The binder covered a largely helical face of the FAD assembly factor SdhE from Kiloniellaceae. Lysines and an arginine lined this surface beside a phenylalanine, with a histidine-bearing loop and several acidic residues at its margins. All structures and binding outcomes described here were computed, and none came from an assay.

The target sequence was: MTEMTEREKRLKKLNFRADHRGIRELDILVGGFAKQYLEKLSDLELDQFEALMHVPDQQFYAILRRERDIPEQLDCPLLRQMIDYAIQQKTDLR

The starting design, a 73-residue minibinder, was: SNLLLRRIRKFARVAGISKKSVEELMEIAEDALENGDYDDLEDLIETVRNKGKGNPEAADAYKKAMRELRKLQ

Folding the sequences together gives this model.
Amino acid sequence: MTEMTEREKRLKKLNFRADHRGIRELDILVGGFAKQYLEKLSDLELDQFEALMHVPDQQFYAILRRERDIPEQLDCPLLRQMIDYAIQQKTDLR
Amino acid sequence: SNLLLRRIRKFARVAGISKKSVEELMEIAEDALENGDYDDLEDLIETVRNKGKGNPEAADAYKKAMRELRKLQ
């Protein structure tokens, strides 16, 4: 049996956190994004994703729906990708 | 058996985490404990707490898990 690499362990932790938010719709968006993209992210992008996992759910959901502006301290390419993903999911659900 | 790990498992179950996800959580928690990654353990407990908000049994289980974690720090 092959032991998991440090990166694989990190991905497992981040997927768990992404799937277990406090708002159902956020679980779907953040967990779905993680399932599709997390394995493809650079280490820098994983650092950005991990920081975003600490954002309070109501604020994060509002940002992903473009109902709040992106705060300067949170603005990063990964968050903009997640917003694009969230908008695409909303369009596909129609 | 580490009492912390038993408290985390109980907490996840009462917070409504699925059986499959509890086993994934426990794998992560066991590895974090083995490596002394207490910040990771705290992040996991807080993730479960957020999921189980509004459940009095989950609130009690949270306090017990956090008490055990603080003993290690």
């Amino acid at each position: 049996m092959t032991e998991m690499t440090e990166r694989e362990k990190r991905l497992k932790k981040l997927n768990f956190r992404a799937d277990h938010r406090g708002i159902r719709e956020l679980d779907i968006l953040v967990g779905g994004f993680a399932k599709q993209y997390l394995e493809k992210l650079s280490d820098l992008e994983l650092d950005q994703f991990e920081a975003l996992m600490h954002v309070p759910d109501q604020q994060f959901y509002a940002i992903l729906r473009r109902e709040r502006d992106i705060p300067e301290q949170l603005d990063c390419p990964l968050l903009r990708q997640m917003i694009d993903y969230a908008i695409q999911q909303k369009t596909d659900l129609r | 058996s580490n009492l912390l790990l038993r408290r985390i498992r109980k907490f996840a179950r009462v917070a409504g985490i699925s059986k499959k996800s509890v086993e994934e959580l426990m794998e992560i928690a066991e590895d974090a404990l083995e490596n002394g990654d207490y910040d990771d353990l705290e992040d996991l407990i807080e993730t479960v707490r957020n999921k189980g908000k509004g459940n009095p049994e989950a609130a009690d289980a949270y306090k017990k898990a956090m008490r055990e974690l603080r003993k290690l720090q």

The binder met the target mainly through its second and third helices. Its Glu27, Asp31, Asp40 and Asp43 formed salt bridges with target Lys12, Lys9, Lys13 and Arg17, respectively, while its Leu25, Ile28 and Thr47 gathered around target Phe16. Each variant was made from the best design so far and compared with it.

The binder with A29V and D37E was a stronger predicted hit than the starting design. Binder position 29, in the second helix, made no lasting target contact as alanine or valine. In the following loop, Asp37 had also been unengaged, but the longer Glu37 formed a salt bridge with target Lys13, at the price of approaching the like-charged target Glu6. The bridge was a plausible source of the gain, although the edits were not separated. Both were carried forward.

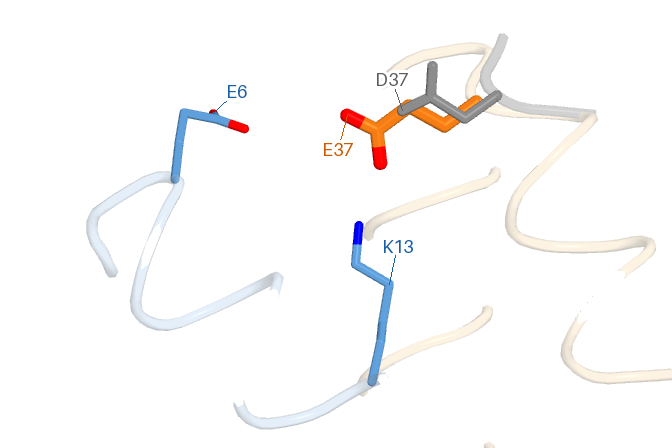
D37E is shown with target Glu6 and Lys13, with the old side chain gray, the new one orange and target residues blue, as in all the close-ups. The close-ups each come from a single predicted structure, whose polar contacts are dashed; some don't hold up in repeat predictions, and the text doesn't count them.

The L44A variant was predicted to bind less tightly than the best design so far. Leu44, in the binder's third helix, had rested against target Phe16, which alanine only grazed. Binder Asp43 also lost its salt bridge to target Arg17. Despite new contacts from the second helix, the smaller side chain probably left this region less well supported.

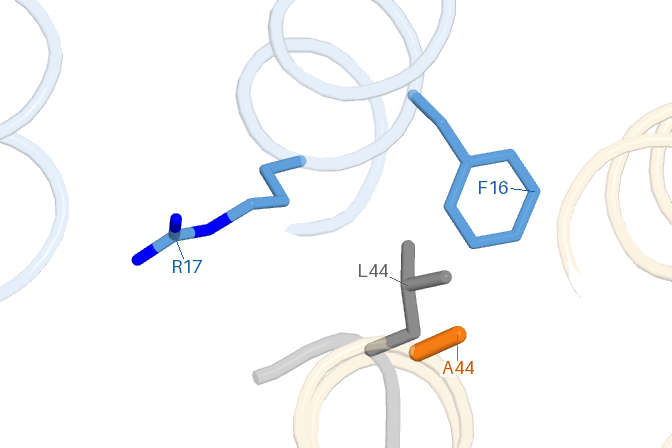
L44A is shown with target Phe16 and Arg17.

With D40E and K51R, both in the third helix, the modelled interaction suffered greatly. Glu40 kept the salt bridge to target Lys13. Arg51 kept the bridge to target Asp27, and added contact with target His20 and hydrogen bonds to the backbone of target Asp19 and Arg21. Binder Asp43, however, let go of target Arg17. That loss may have outweighed the additions, but neither edit could be blamed individually.

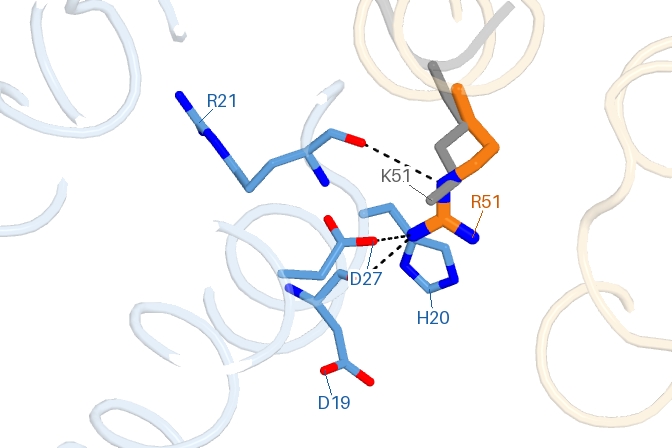
K51R is shown with target Asp19, His20, Arg21 and Asp27.

As a result of D40S, predicted affinity fell sharply. Asp40 had lain against target Lys13 and paired with its charge, whereas serine offered only a hydrogen bond. A neutral hydroxyl was apparently a poor substitute for a carboxylate on this basic patch.

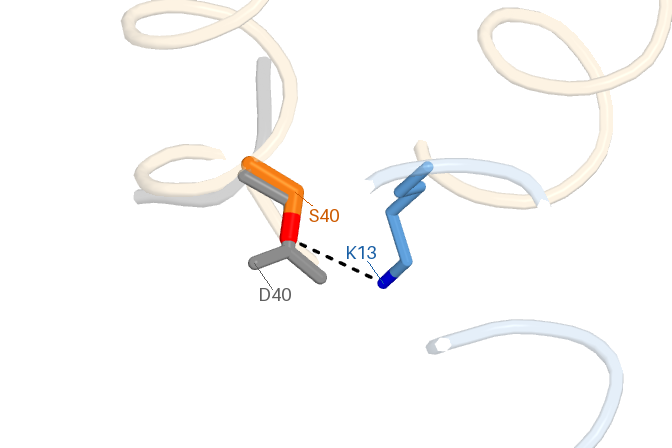
D40S is shown with target Lys13.

Computed binding after L44E was much weaker. Glutamate touched target Lys13, Phe16 and Arg17, where leucine had touched only Phe16, but it formed no salt bridge. Binder Asn50 also lost its hydrogen bond to target Asp57. Confining a charge beside an aromatic ring probably cost more than the added contacts returned.

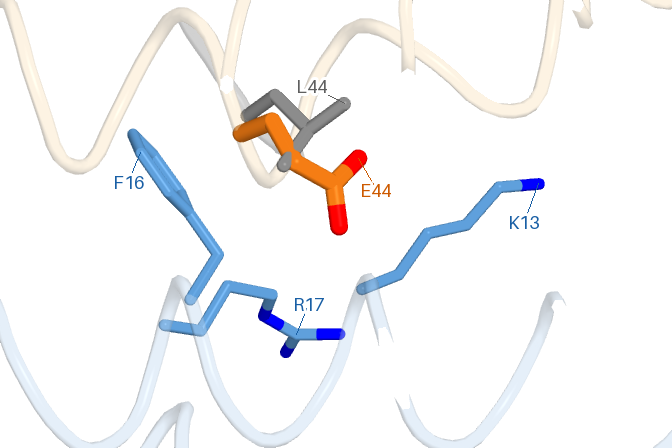
L44E is shown with target Lys13, Phe16 and Arg17.

The binder carrying L25M and D43Q was a far weaker hit in the predictions. Met25, in the second helix, met target Phe16 as leucine had. Gln43, in the third, replaced the salt bridge to target Arg17 with a hydrogen bond and removed a like-charge approach to target Glu50. The link from binder Asn50 to target Asp57 disappeared too. The lost charge pair was a likely cause, though methionine could have contributed.

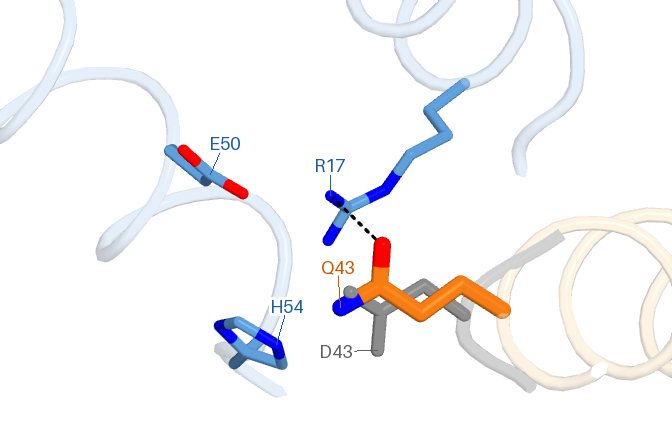
D43Q is shown with target Arg17, Glu50 and His54.

The D43S variant was expected to bind far less tightly. Short, neutral serine scarcely reached target Arg17, while binder Leu44 and Asn50 lost their contacts with target Phe16 and Asp57. This single edit suggested that the aspartate's attraction to the arginine was worth more than relief from the nearby target Glu50.

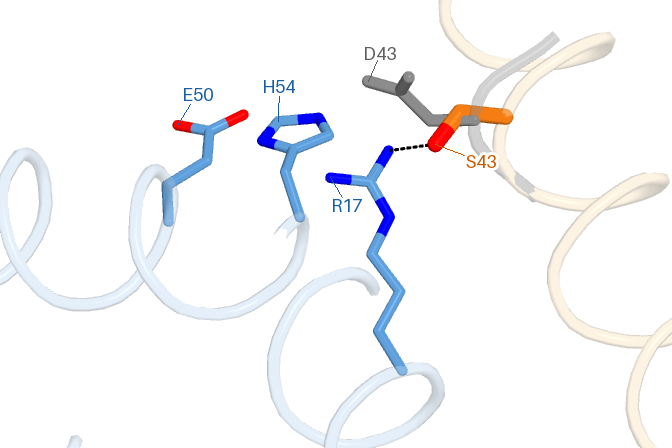
D43S is shown with target Arg17, Glu50 and His54.

Under T47V, the predicted interaction suffered. Valine, similar in shape to threonine, occupied the same third-helix site against target Phe16, Arg17 and His20. Nearby, binder Asp43 fitted less closely against target Arg17, and binder Leu44 left target Phe16. The threonine hydroxyl may have suited these partly polar surroundings, although no hydrogen bond from it to the target was seen.

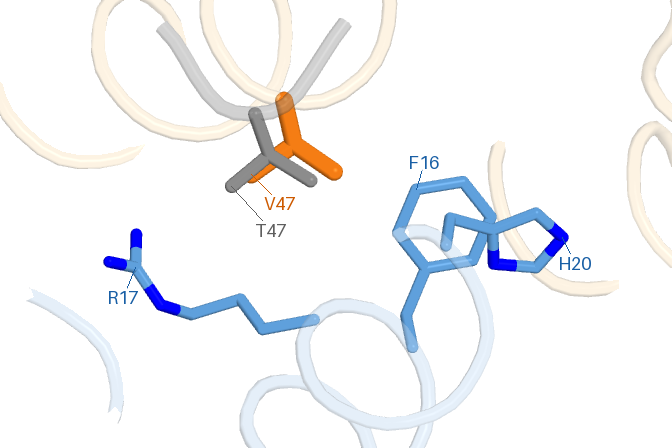
T47V is shown with target Phe16, Arg17 and His20.

Following L44I and V48L, modelled affinity dropped steeply. Both third-helix positions had touched target Phe16, but neither new side chain held a target contact, and the binder adopted a different pose. The altered branching and bulk may have spoiled the fit around the ring, even though both residues remained hydrophobic.

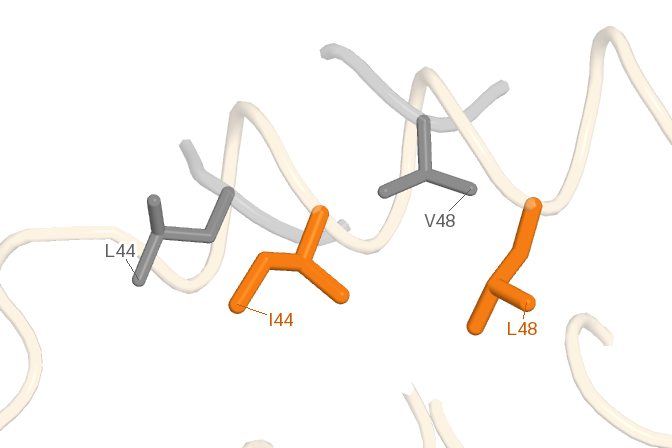
L44I and V48L are shown with the old binder laid onto the new pose and no target residue close enough to draw.

Predicted binding after D40T was much weaker. Threonine only brushed target Lys13, giving up the aspartate's salt bridge, and binder Asp43 lost its bridge to target Arg17. Like serine, it pointed to a need for negative charge here, although the earlier glutamate variant warned that charge alone might not suffice.

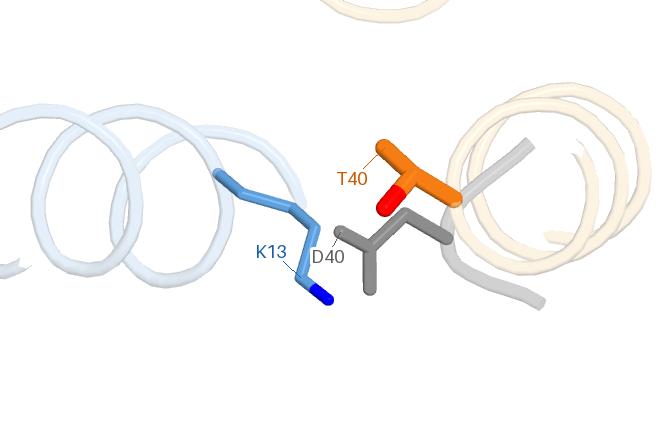
D40T is shown with target Lys13.

The binder with N50H was a far weaker computed hit. His50, in the third helix, preserved the asparagine's hydrogen bond to target Asp57 and added one to the backbone of target Arg21. Binder Asp31 gained contact with target Met4, but binder Asp43 parted from target Arg17. Accommodating the larger ring may have shifted the helix at the expense of a more valuable interaction.

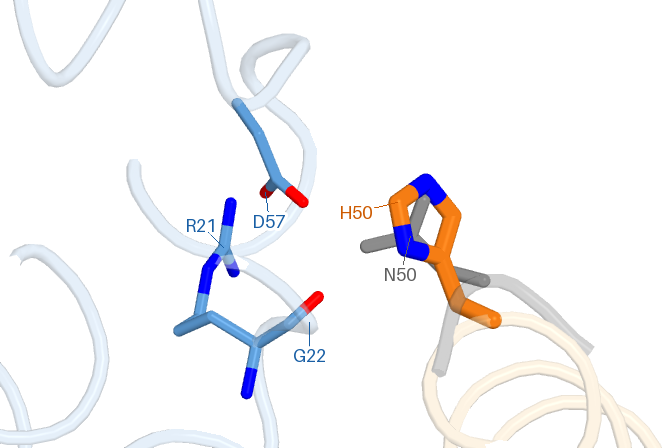
N50H is shown with target Arg21, Gly22 and Asp57.

The variant with E27H and V48I was predicted to bind about as tightly as the best design so far, and was not retained. His27, in the second helix, gave up the salt bridge to target Lys12, and Ile48 touched target Phe16 only lightly compared with valine. Unless the edits offset one another, neither the bridge nor close contact at position 48 was critical.

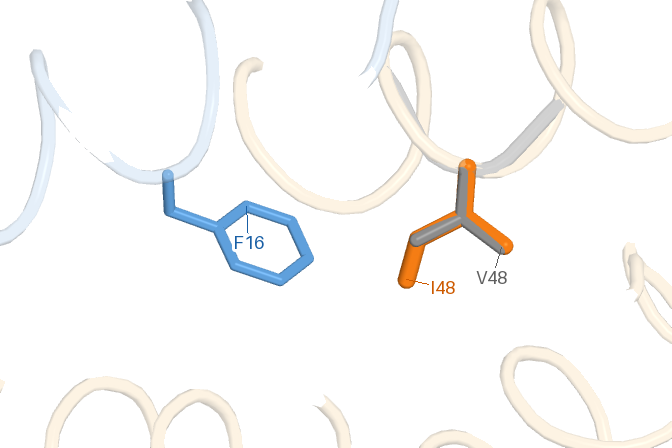
V48I is shown with target Phe16.

With L25I and L44E, the modelled interaction suffered badly. Ile25 stayed against target Phe16. Glu44 left that ring and this time formed a salt bridge with target Arg17, as did binder Asp40, while binder Asn50 lost target Asp57. Since L44E alone had also fared very poorly, it was the likelier cause, and the added charge pairs did not rescue the design.

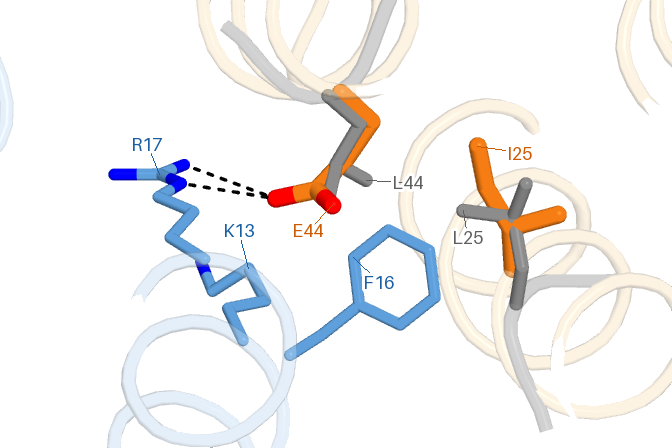
L44E and L25I are shown with target Lys13, Phe16 and Arg17.

After I28V and A59L, predicted affinity held, and the best design so far stayed in place. Val28, in the second helix, still lay along target Lys12 and Lys13, whose hydrocarbon stems can accommodate a small nonpolar partner. Position 59, in the fourth helix, made no lasting target contact with either residue. Binder Leu44 moved from target Phe16 to Lys13 without evident cost.

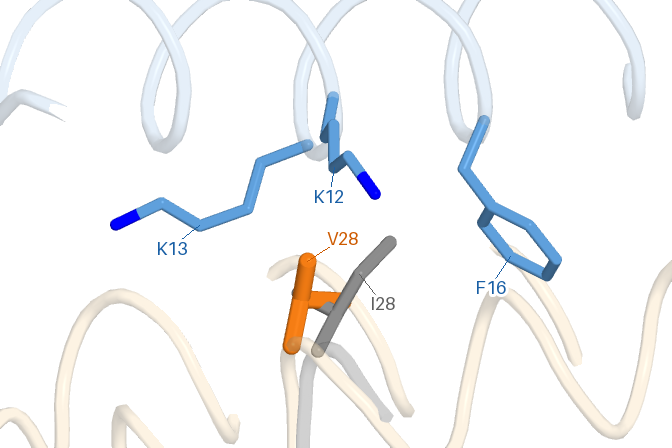
I28V is shown with target Lys12, Lys13 and Phe16.

Computed binding after F11L was stronger, and the edit was carried forward. Neither phenylalanine nor leucine at this first-helix position made a lasting target contact, though binder Leu44 shifted from target Phe16 to Arg17. A change in the binder's internal packing may have helped, but the contacts did not establish why.

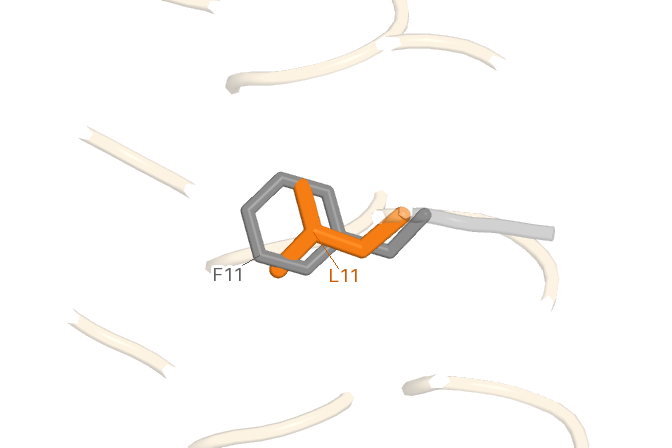
F11L is shown with no target residue close enough to draw.

The binder with K53S was a comparable predicted hit to the best design so far, and was not adopted. Lys53, in the loop after the third helix, had only skimmed target Gly22 and Asp57, and serine held no target contact. Binder Lys51 gained a hydrogen bond to the backbone of target Arg21. The loop lysine seemed to contribute little.

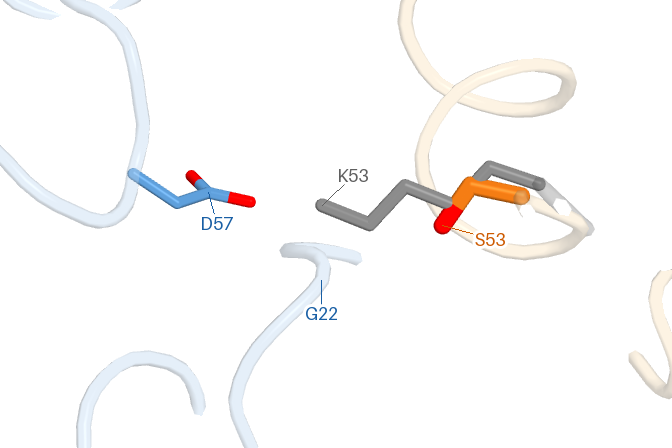
K53S is shown with target Gly22 and Asp57.

The variant with S21G and D40S was expected to bind far less tightly. Ser21, in the second helix, had lightly touched target Phe16 and His20, and Asp40 had bridged to target Lys13. The variant could not be placed reliably on the target, so its contacts were unknown. Glycine can loosen a helix, but D40S alone had already been very damaging.

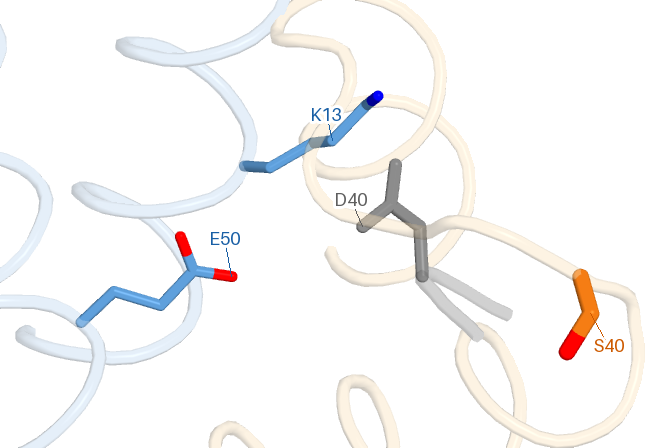
D40S is shown with target Lys13 and Glu50, with the variant laid onto the earlier design's pose.

With E37D and K51R, the predicted interaction was essentially unaffected, and neither edit was kept. Returning to Asp37 removed both the bridge to target Lys13 and the approach to target Glu6. Arg51 retained the bridge to target Asp27 while reaching target His20 and the backbone of target Arg21. The edits may have cancelled, or each may have mattered little. The result also made D40E the likelier cause of the earlier decline with K51R.

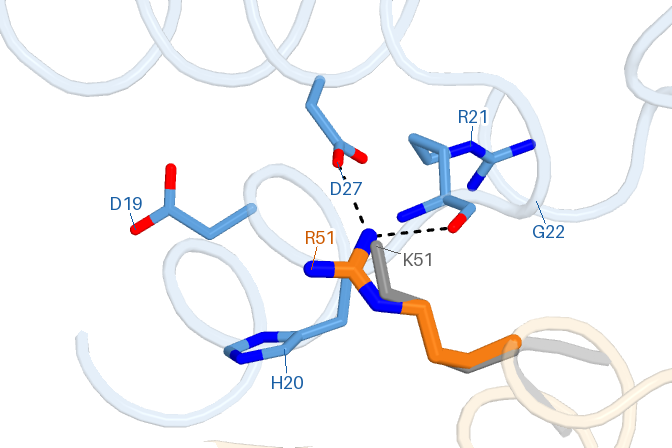
K51R is shown with target Asp19, His20, Arg21, Gly22 and Asp27.

The best design overall carried F11L, A29V and D37E. It was predicted to bind far better than the starting design, with a confidently modelled interface.

Its sequence was: SNLLLRRIRKLARVAGISKKSVEELMEIVEDALENGEYDDLEDLIETVRNKGKGNPEAADAYKKAMRELRKLQ

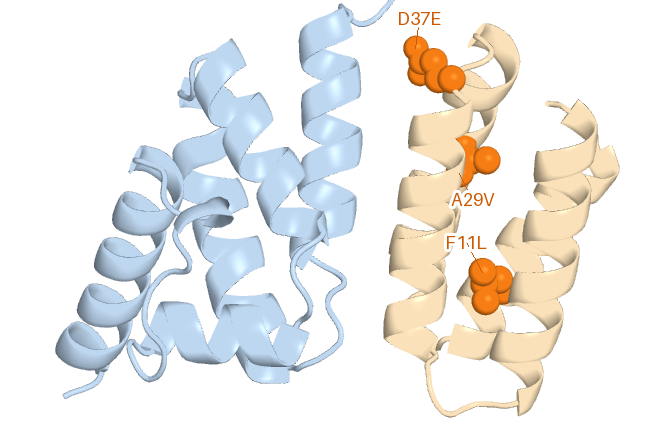
The final complex is shown with the target pale blue, the binder pale orange and the side chains that differ from the start as orange spheres.

The predictions favored a binder that met target Lys13 and Arg17 with aspartates at positions 40 and 43. Beside them, they favored leucine at 44, threonine at 47 against target Phe16, Arg17 and His20, and asparagine at 50 facing target Asp57. Nonpolar binder residues at 25 and 48 flanked target Phe16, while binder Asp31 and Lys51 paired with target Lys9 and Asp27, although the need for those pairs was not tested. Leu11 helped from outside the interface, and Val29 with Glu37 helped as a pair. Binder positions 27, 28, 53 and 59 appeared more tolerant.

The changes to avoid were neutral replacements at 40 or 43, alanine or glutamate at 44, valine at 47, histidine at 50, the combination of Ile44 and Leu48, and probably glutamate at 40. Extra contacts at the margins did not improve predicted binding when the binder's hold on target Arg17 was lost.